# Mutating a minibinder against glutaredoxin

The target is a glutaredoxin from the DPANN group.

Target sequence: MVKKDLVLFRLEGCPYCAKAEEALDNRGLKYRKIEVPSDHSERKTLKRISGQTSVPVLLQVIGAESQDDEIIELLEEEY

Starting binder sequence: DEETFKDENEEEVLNFLKNLLKKNLFERLREKRSEREARRIVERIGKLFDKNPRAAFRVARAIAAQ

In silico complex, binder last:
């Protein structure tokens, strides 16, 4: 099974993050970690990527889901 | 090897994610598309990422599913 590129936004010492990391580790999945600032107001990157400041957030780069209508509309609006 | 990036510079983290997205999308598109078409789509996704990274991931994921 070929893994997808996984990126995990996490905070050292966060119990929920530790649970997510354990689950990934137990499955033998490779992933990149991004350590977020302790202060939620400083988590601008996480907010822009996910719309939230809470961790953990697992980013799957790229996932498979087909919605042709949304693709066409977005491209026509942006190009 | 496990690596942890600290989110100390938003621009650096965003560039990392943009390049990762563009690389993976290009590779997926080349399975069924010409290099020229794949590059065109990837460049448009890169521009979208600069405006709205969340949207860029959603659109790239949908395109890759085709």
């Amino acid at each position: 099974m070929v893994k997808k590129d996984l990126v995990l936004f996490r905070l050292e010492g966060c119990p929920y993050c530790a649970k997510a990391e354990e689950a990934l580790d137990n499955r033998g999945l490779k992933y990149r970690k991004i350590e977020v600032p302790s202060d939620h107001s400083e988590r601008k990157t996480l907010k822009r990527i996910s719309g939230q400041t809470s961790v953990p957030v697992l980013l799957q780069v790229i996932g498979a889901e087909s919605q042709d209508d949304e693709i066409i509309e977005l491209l026509e609006e942006e190009y | 090897d496990e690596e942890t990036f600290k989110d100390e510079n938003e621009e650096e983290v965003l560039n990392f994610l943009k390049n990762l997205l563009k690389k993976n999308l290009f590779e997926r598109l080349r399975e069924k598309r010409s290099e020229r078409e794949a590059r065109r789509i990837v460049e448009r996704i890169g521009k979208l990422f600069d405006k709205n990274p969340r949207a860029a991931f959603r659109v790239a994921r949908a395109i890759a599913a085709q």

All structures and binding effects here are computed, and only experiments could confirm them.

## Asp7→Gly and Arg54→Met

The binder's Asp7, in the opening loop, hydrogen-bonds to target Glu35 and Thr45, while its Arg54, in helix 3, rests on target Ile49 and Ser50. Would you expect Asp7→Gly and Arg54→Met to help it engage?

No, predicted engagement is about the same, so the starting design stays as the baseline. Gly7 keeps the backbone bond to target Glu35 but loses Thr45. Met54 keeps arginine's packing and adds a backbone bond to target Arg48, so gains and losses may cancel.

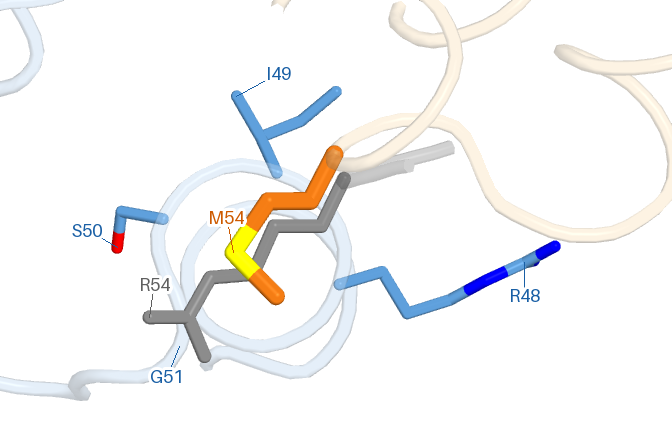
Arg54→Met beside target Arg48, Ile49 and Ser50, with the old side chain gray, the new one orange and target residues blue. Dashes in these pictures mark polar contacts in a single prediction; some don't hold up in repeat predictions, and the text doesn't count them.

## Lys23→Arg and Val59→Ala

Lys23 in helix 1 grazes target Asp5, and Val59 in helix 3 grazes target Leu74. How does a variant with Lys23→Arg and Val59→Ala fare against the baseline?

It fares about equally in the prediction and is not kept. Arg23 forms a salt bridge with target Asp5, while Ala59 has no lasting contact. The new bridge may be worth little, or the smaller alanine may offset it.

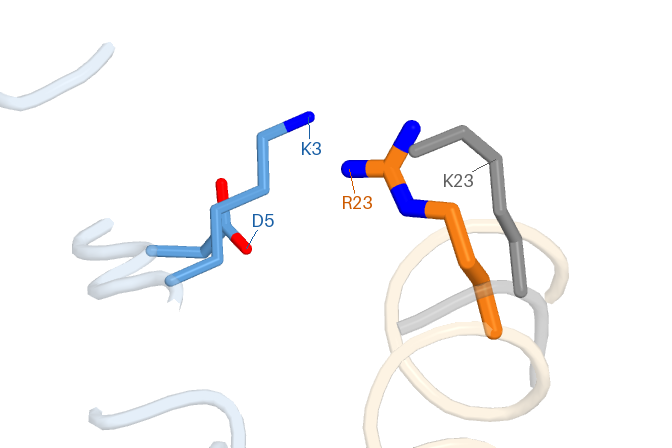
Lys23→Arg near target Lys3 and Asp5.

## Lys23→Arg, Glu27→Phe, Asn52→Asp and Ala55→Glu

Of these binder positions, only Lys23 reaches the target, brushing its Asp5. Do Lys23→Arg, Glu27→Phe, Asn52→Asp and Ala55→Glu make the association less stable?

No, it is predicted to become more stable, and this variant becomes the baseline. None of the new residues holds a target contact, although binder Glu3 and Phe5 now engage target Arg32. The contacts do not clearly explain the gain.

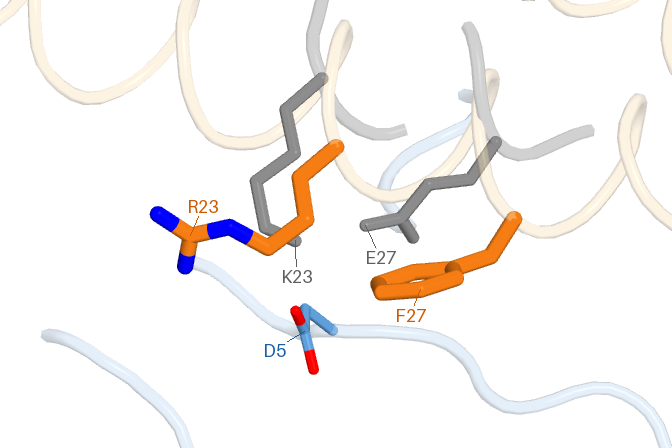
Lys23→Arg and Glu27→Phe with target Asp5.

## Asn9→Asp, Phe27→Glu and Arg28→Ile

Binder Asn9 and Phe27 have no regular partner, and Arg28 in helix 1 only skims target Val2. Should Asn9→Asp, Phe27→Glu and Arg28→Ile help engagement?

Yes, they are predicted to help greatly, and all enter the baseline. Ile28 settles against target Val2, and binder Phe57 picks up target Leu59, while Asp9 and Glu27 stay out of the interface. Isoleucine plausibly suits a nonpolar valine better than charged arginine does, but its effect is not isolated.

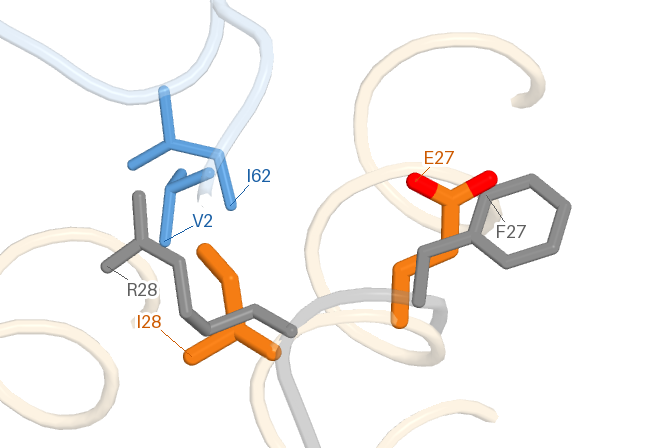
Arg28→Ile and Phe27→Glu with target Val2 and Ile62.

## Asp7→Phe and Glu8→Trp

Binder Asp7 now hydrogen-bonds to the backbone of target Lys44, Thr45 and Leu46 as well as Glu35, while its neighbor Glu8 makes only glancing contacts. How does the variant with Asp7→Phe and Glu8→Trp compare?

Its predicted binding is far worse. Phe7 lies against target Ile34 without any of aspartate's hydrogen bonds, and Trp8 finds no partner. Binder Glu10 also loses its salt bridge to target Arg48. A bulky ring probably cannot substitute for a small carboxylate nestled against backbone amides.

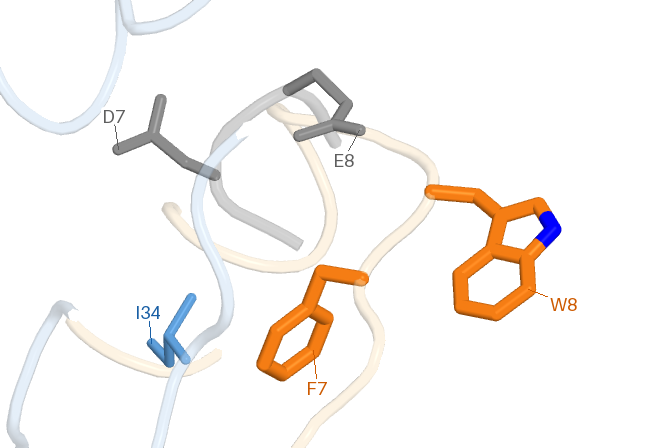
Asp7→Phe and Glu8→Trp near target Ile34, with the old binder laid onto the new pose.

## Glu3→Gln, Phe5→Glu, Glu10→Gln and Arg54→Leu

Binder Glu3 and Phe5 pair with a target strand, where the ring covers Arg32 and Ile34. Binder Glu10 bridges to target Arg48, and Arg54 lies along target Ile49 to Gly51. Do Glu3→Gln, Phe5→Glu, Glu10→Gln and Arg54→Leu destabilize the association?

Yes, it is predicted to be far less stable. The variant cannot be placed reliably, so its contacts are unknown. Losing the aromatic packing and the salt bridge could each contribute.

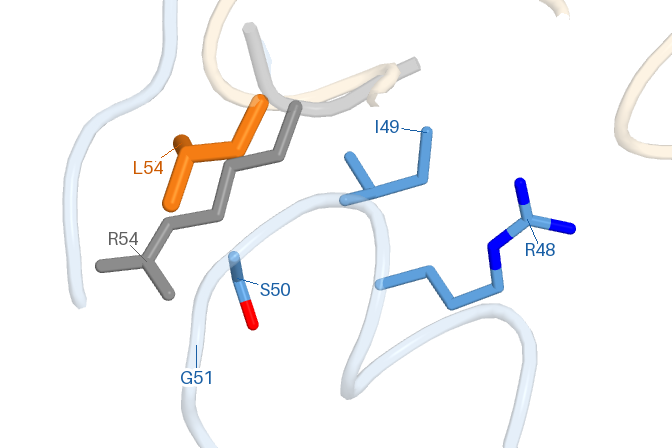
Arg54→Leu beside target Arg48, Ile49, Ser50 and Gly51.

## Phe5→Tyr, Glu10→Ala and Arg61→Lys

Phe5 sits on target Arg32 and Ile34, Glu10 pairs with target Arg48, and Arg61 in helix 3 meets target Ile62 and Gly63. Would you expect Phe5→Tyr, Glu10→Ala and Arg61→Lys to help?

No, they are expected to hinder engagement severely, and no trustworthy bound structure emerges. Alanine cannot form a salt bridge, though the added hydroxyl or the shorter lysine might also matter.

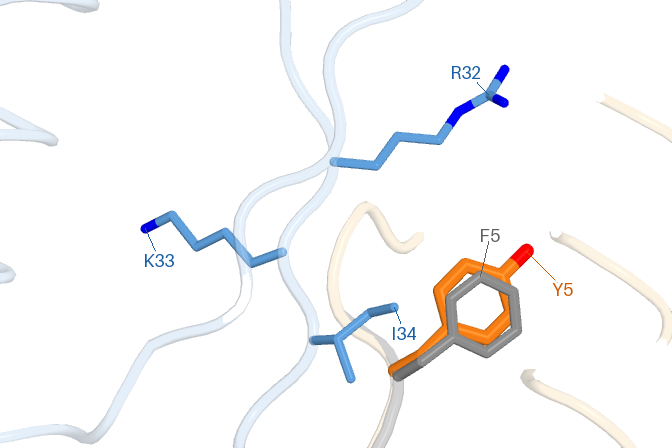
Phe5→Tyr beside target Arg32, Lys33 and Ile34.

## Thr4→Lys, Phe5→Tyr and Leu17→Trp

Thr4 touches target Lys33, Phe5 follows the same strand, and Leu17 in helix 1 fits against target Val7 and Ile49. How does the binder fare with Thr4→Lys, Phe5→Tyr and Leu17→Trp?

It fares far worse in the prediction, with its placement uncertain. Tryptophan may overfill leucine's space, and the new lysine may repel target Lys33. Tyr5 again accompanies a loss but is not tested alone.

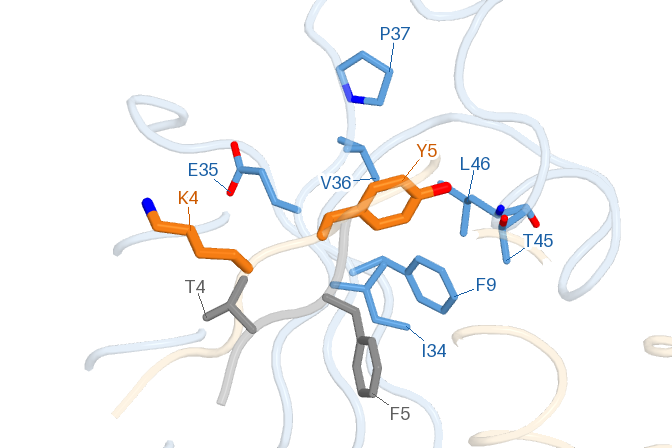
Phe5→Tyr and Thr4→Lys near target Phe9, Ile34 and Glu35, with the variant laid onto the earlier design's pose.

## Glu2→Arg, Asp7→Thr, Leu14→Arg and Leu21→Phe

In the binder's loop, Glu2 brushes target Arg32 and Asp7 grips the target backbone. In helix 1, Leu14 covers target Thr45 and Ile49, and Leu21 covers target Val61 and Ile62. Do Glu2→Arg, Asp7→Thr, Leu14→Arg and Leu21→Phe make the association less stable?

Yes, computed stability falls sharply, leaving no dependable view of the contacts. Likely costs include the missing carboxylate at position 7 and a charge placed on a largely nonpolar patch.

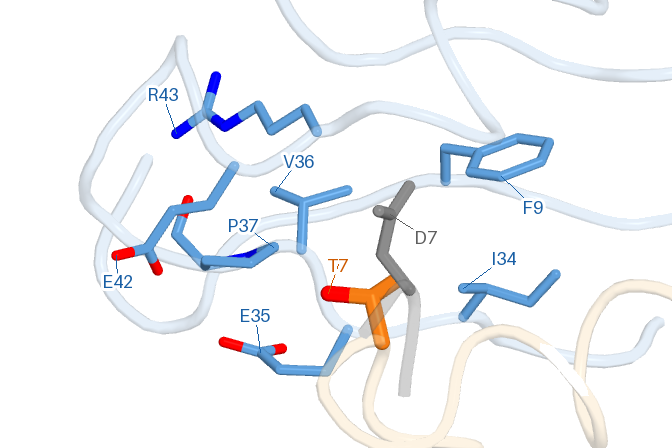
Asp7→Thr near target Glu35, Val36, Pro37 and Arg43.

## Leu14→Gln and Leu20→Phe

Leu14 rests on target Thr45 and Ile49, and Leu20, further along helix 1, on target Asp5 and Val61. Should Leu14→Gln and Leu20→Phe help the binder engage?

No, predicted engagement is much poorer, and the binding arrangement is unresolved. Glutamine may be too polar for its site, phenylalanine too large, or both.

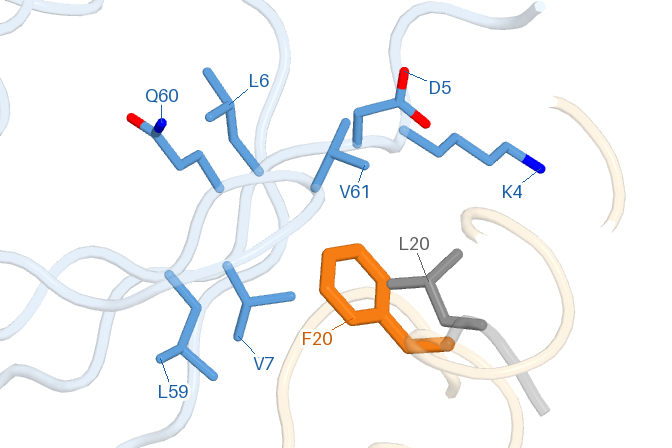
Leu20→Phe among target Asp5, Val7, Leu59 and Val61.

## Asp9→Asn, Arg23→Lys and Glu55→Ala

Binder Asp9, Arg23 and Glu55 have no persistent target contacts in the baseline. How does a variant fare when Asp9→Asn, Arg23→Lys and Glu55→Ala restore the starting residues?

It is predicted to fare worse. The restored residues also lack partners, while binder Leu14 loses target Ile49 and binder Arg54 loses target Gly51. The effect seems indirect, perhaps acting through charge or helix positioning.

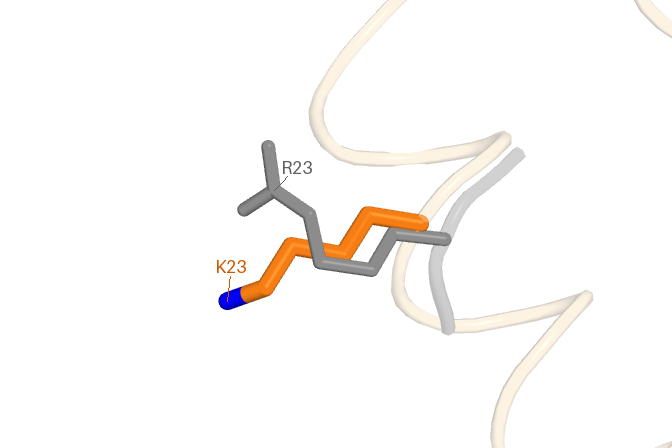
Arg23→Lys, with no target residue close enough to draw.

## Glu10→Asp, Glu31→Asp and Arg61→Gln

Glu10 leans on target Lys44 and bridges to Arg48. Binder Glu31 skims target Met1 and Val2, and binder Arg61 contacts target Ile62 and Gly63. Do Glu10→Asp, Glu31→Asp and Arg61→Gln loosen the association?

Yes, the modelled association is far less stable. Asp10 keeps the bridge and bonds to target Thr45, but Asp31 loses contact and Gln61 scarcely reaches. Binder Asp7 also gives up its bonds to target Lys44 and Leu46, suggesting that the shorter acid at position 10 may pull the loop out of place.

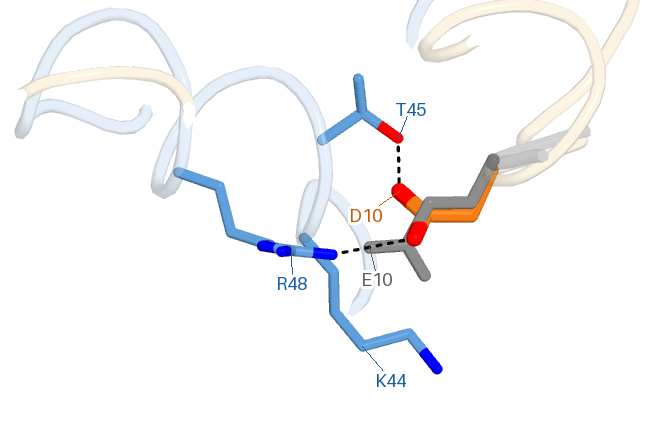
Glu10→Asp with target Lys44, Thr45 and Arg48.

## Lys6→Arg and Leu17→Glu

Binder Lys6 lightly touches target Ile34 and Glu35, while binder Leu17 presses on target Val7 and Ile49. Would you expect Lys6→Arg and Leu17→Glu to help?

No, they are predicted to hinder engagement greatly. Both new residues keep the old partners, but binder Asn24 loses its bond to the backbone of target Val61. The likelier cost is Glu17, since burying a charge among nonpolar side chains strips it of water without compensation.

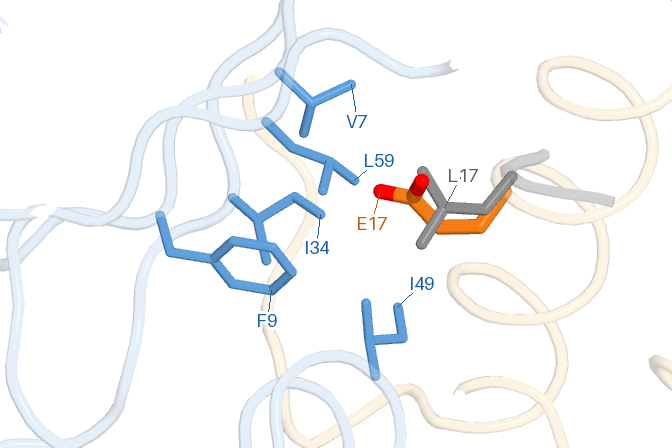
Leu17→Glu among target Val7, Phe9, Ile34, Ile49 and Leu59.

## Leu17→Lys and Leu20→Ile

Binder Leu17 and Leu20, a helical turn apart, together cover target Asp5, Val7, Ile49 and Val61. How does the variant with Leu17→Lys and Leu20→Ile compare?

It is computed to fare far worse, with no convincing placement. The site around position 17 appears to disfavor either charge, although isoleucine's branching at position 20 could contribute.

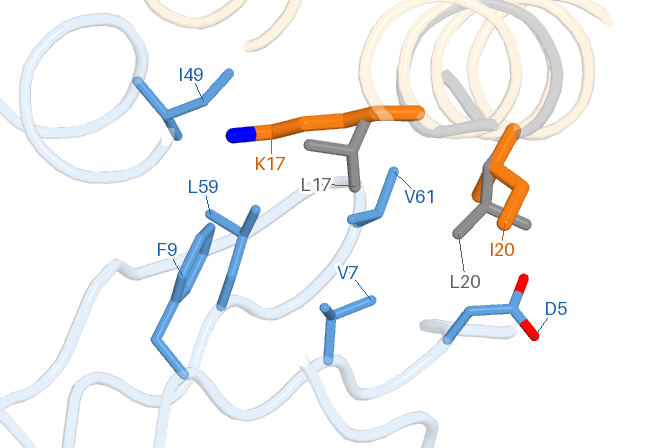
Leu17→Lys and Leu20→Ile near target Val7, Ile49 and Val61, with the variant laid onto the earlier design's pose.

## Asp7→Ile, Phe16→Tyr, Ile28→Lys and Val59→Ala

Asp7 bonds to the target backbone, Phe16 lies on target Val7 and Arg32, and Ile28 meets target Val2. Binder Val59 has no partner. Do Asp7→Ile, Phe16→Tyr, Ile28→Lys and Val59→Ala make the association less stable?

Yes, predicted stability drops steeply. Ile7 packs broadly and keeps the backbone bond to target Glu35, but not the bonds to Lys44 through Leu46. On the binder's helices, Tyr16 loses target Val7, Lys28 only grazes target Val2 and Ile62, and Ala59 stays clear. Nonpolar packing at position 7 apparently cannot make up for these losses.

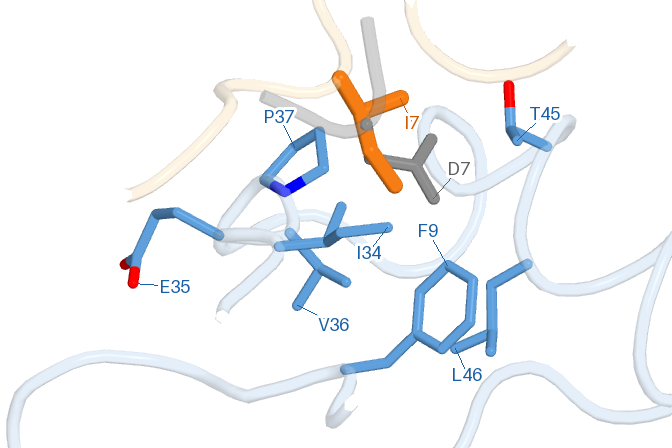
Asp7→Ile among target Phe9, Ile34, Val36, Pro37 and Thr45.

## Asp1→Ser and Lys47→Arg

Neither Asp1 at the binder's tip nor Lys47 in helix 2 stays in touch with the target. Should Asp1→Ser and Lys47→Arg help engagement?

Yes, they are predicted to help, and both join the baseline. Neither new residue makes a lasting contact, and binder Glu3 and Phe16 lose their links to target Lys33 and Val7, respectively. The contacts leave this gain unexplained.

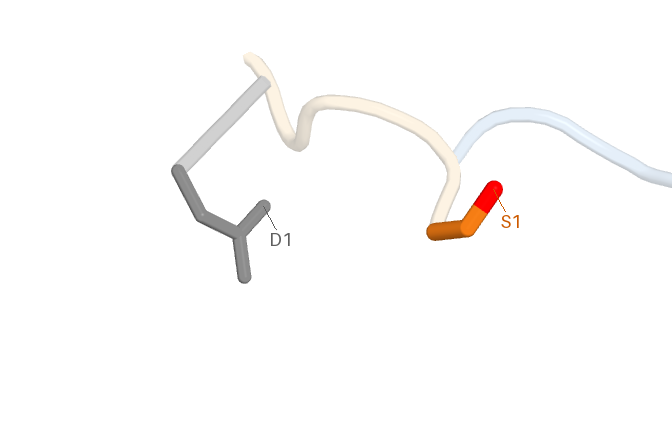
Asp1→Ser, with the old binder laid onto the new pose and no target residue near enough to draw.

## What does this target want from a binder?

The best design carries Asp1→Ser, Asn9→Asp, Lys23→Arg, Arg28→Ile, Lys47→Arg, Asn52→Asp and Ala55→Glu. Its predicted binding is far better than the starting design's, and its interface is modelled with confidence.

Final binder sequence: SEETFKDEDEEEVLNFLKNLLKRNLFEILREKRSEREARRIVERIGRLFDKDPREAFRVARAIAAQ

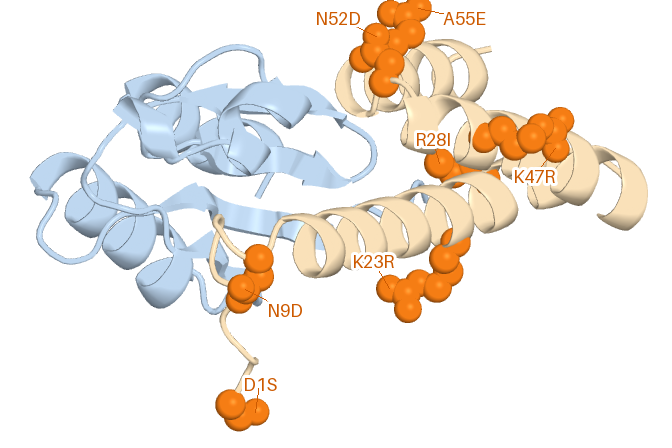
The whole final complex, with the target pale blue, the binder pale orange and side chains that differ from the start as orange spheres.

The predictions favor a binder loop paired with the target strand from Arg32 to Glu35, with phenylalanine at position 5 and aspartate at 7 reaching the backbone of target Lys44 to Leu46. Glycine at 7 is tolerated before that network forms, whereas later variants with phenylalanine, threonine or isoleucine fare much worse. At binder position 10, they favor glutamate facing target Arg48.

They also favor a nonpolar face on helix 1. Leucines at 14, 17, 20 and 21 cover target Val7, Ile49, Val61 and Ile62, and isoleucine at 28 extends that face to target Val2. The binder's Asn24 adds hydrogen bonds, and its Arg54, Phe57 and Arg61 complete the packing from helix 3.

The predictions argue against charged, polar or bulky aromatic replacements for those leucines, and against disturbing the acids at 7 and 10. Gains come with mutations at the edge of the interface or outside it. Because every variant combines mutations, each single-residue preference remains an inference.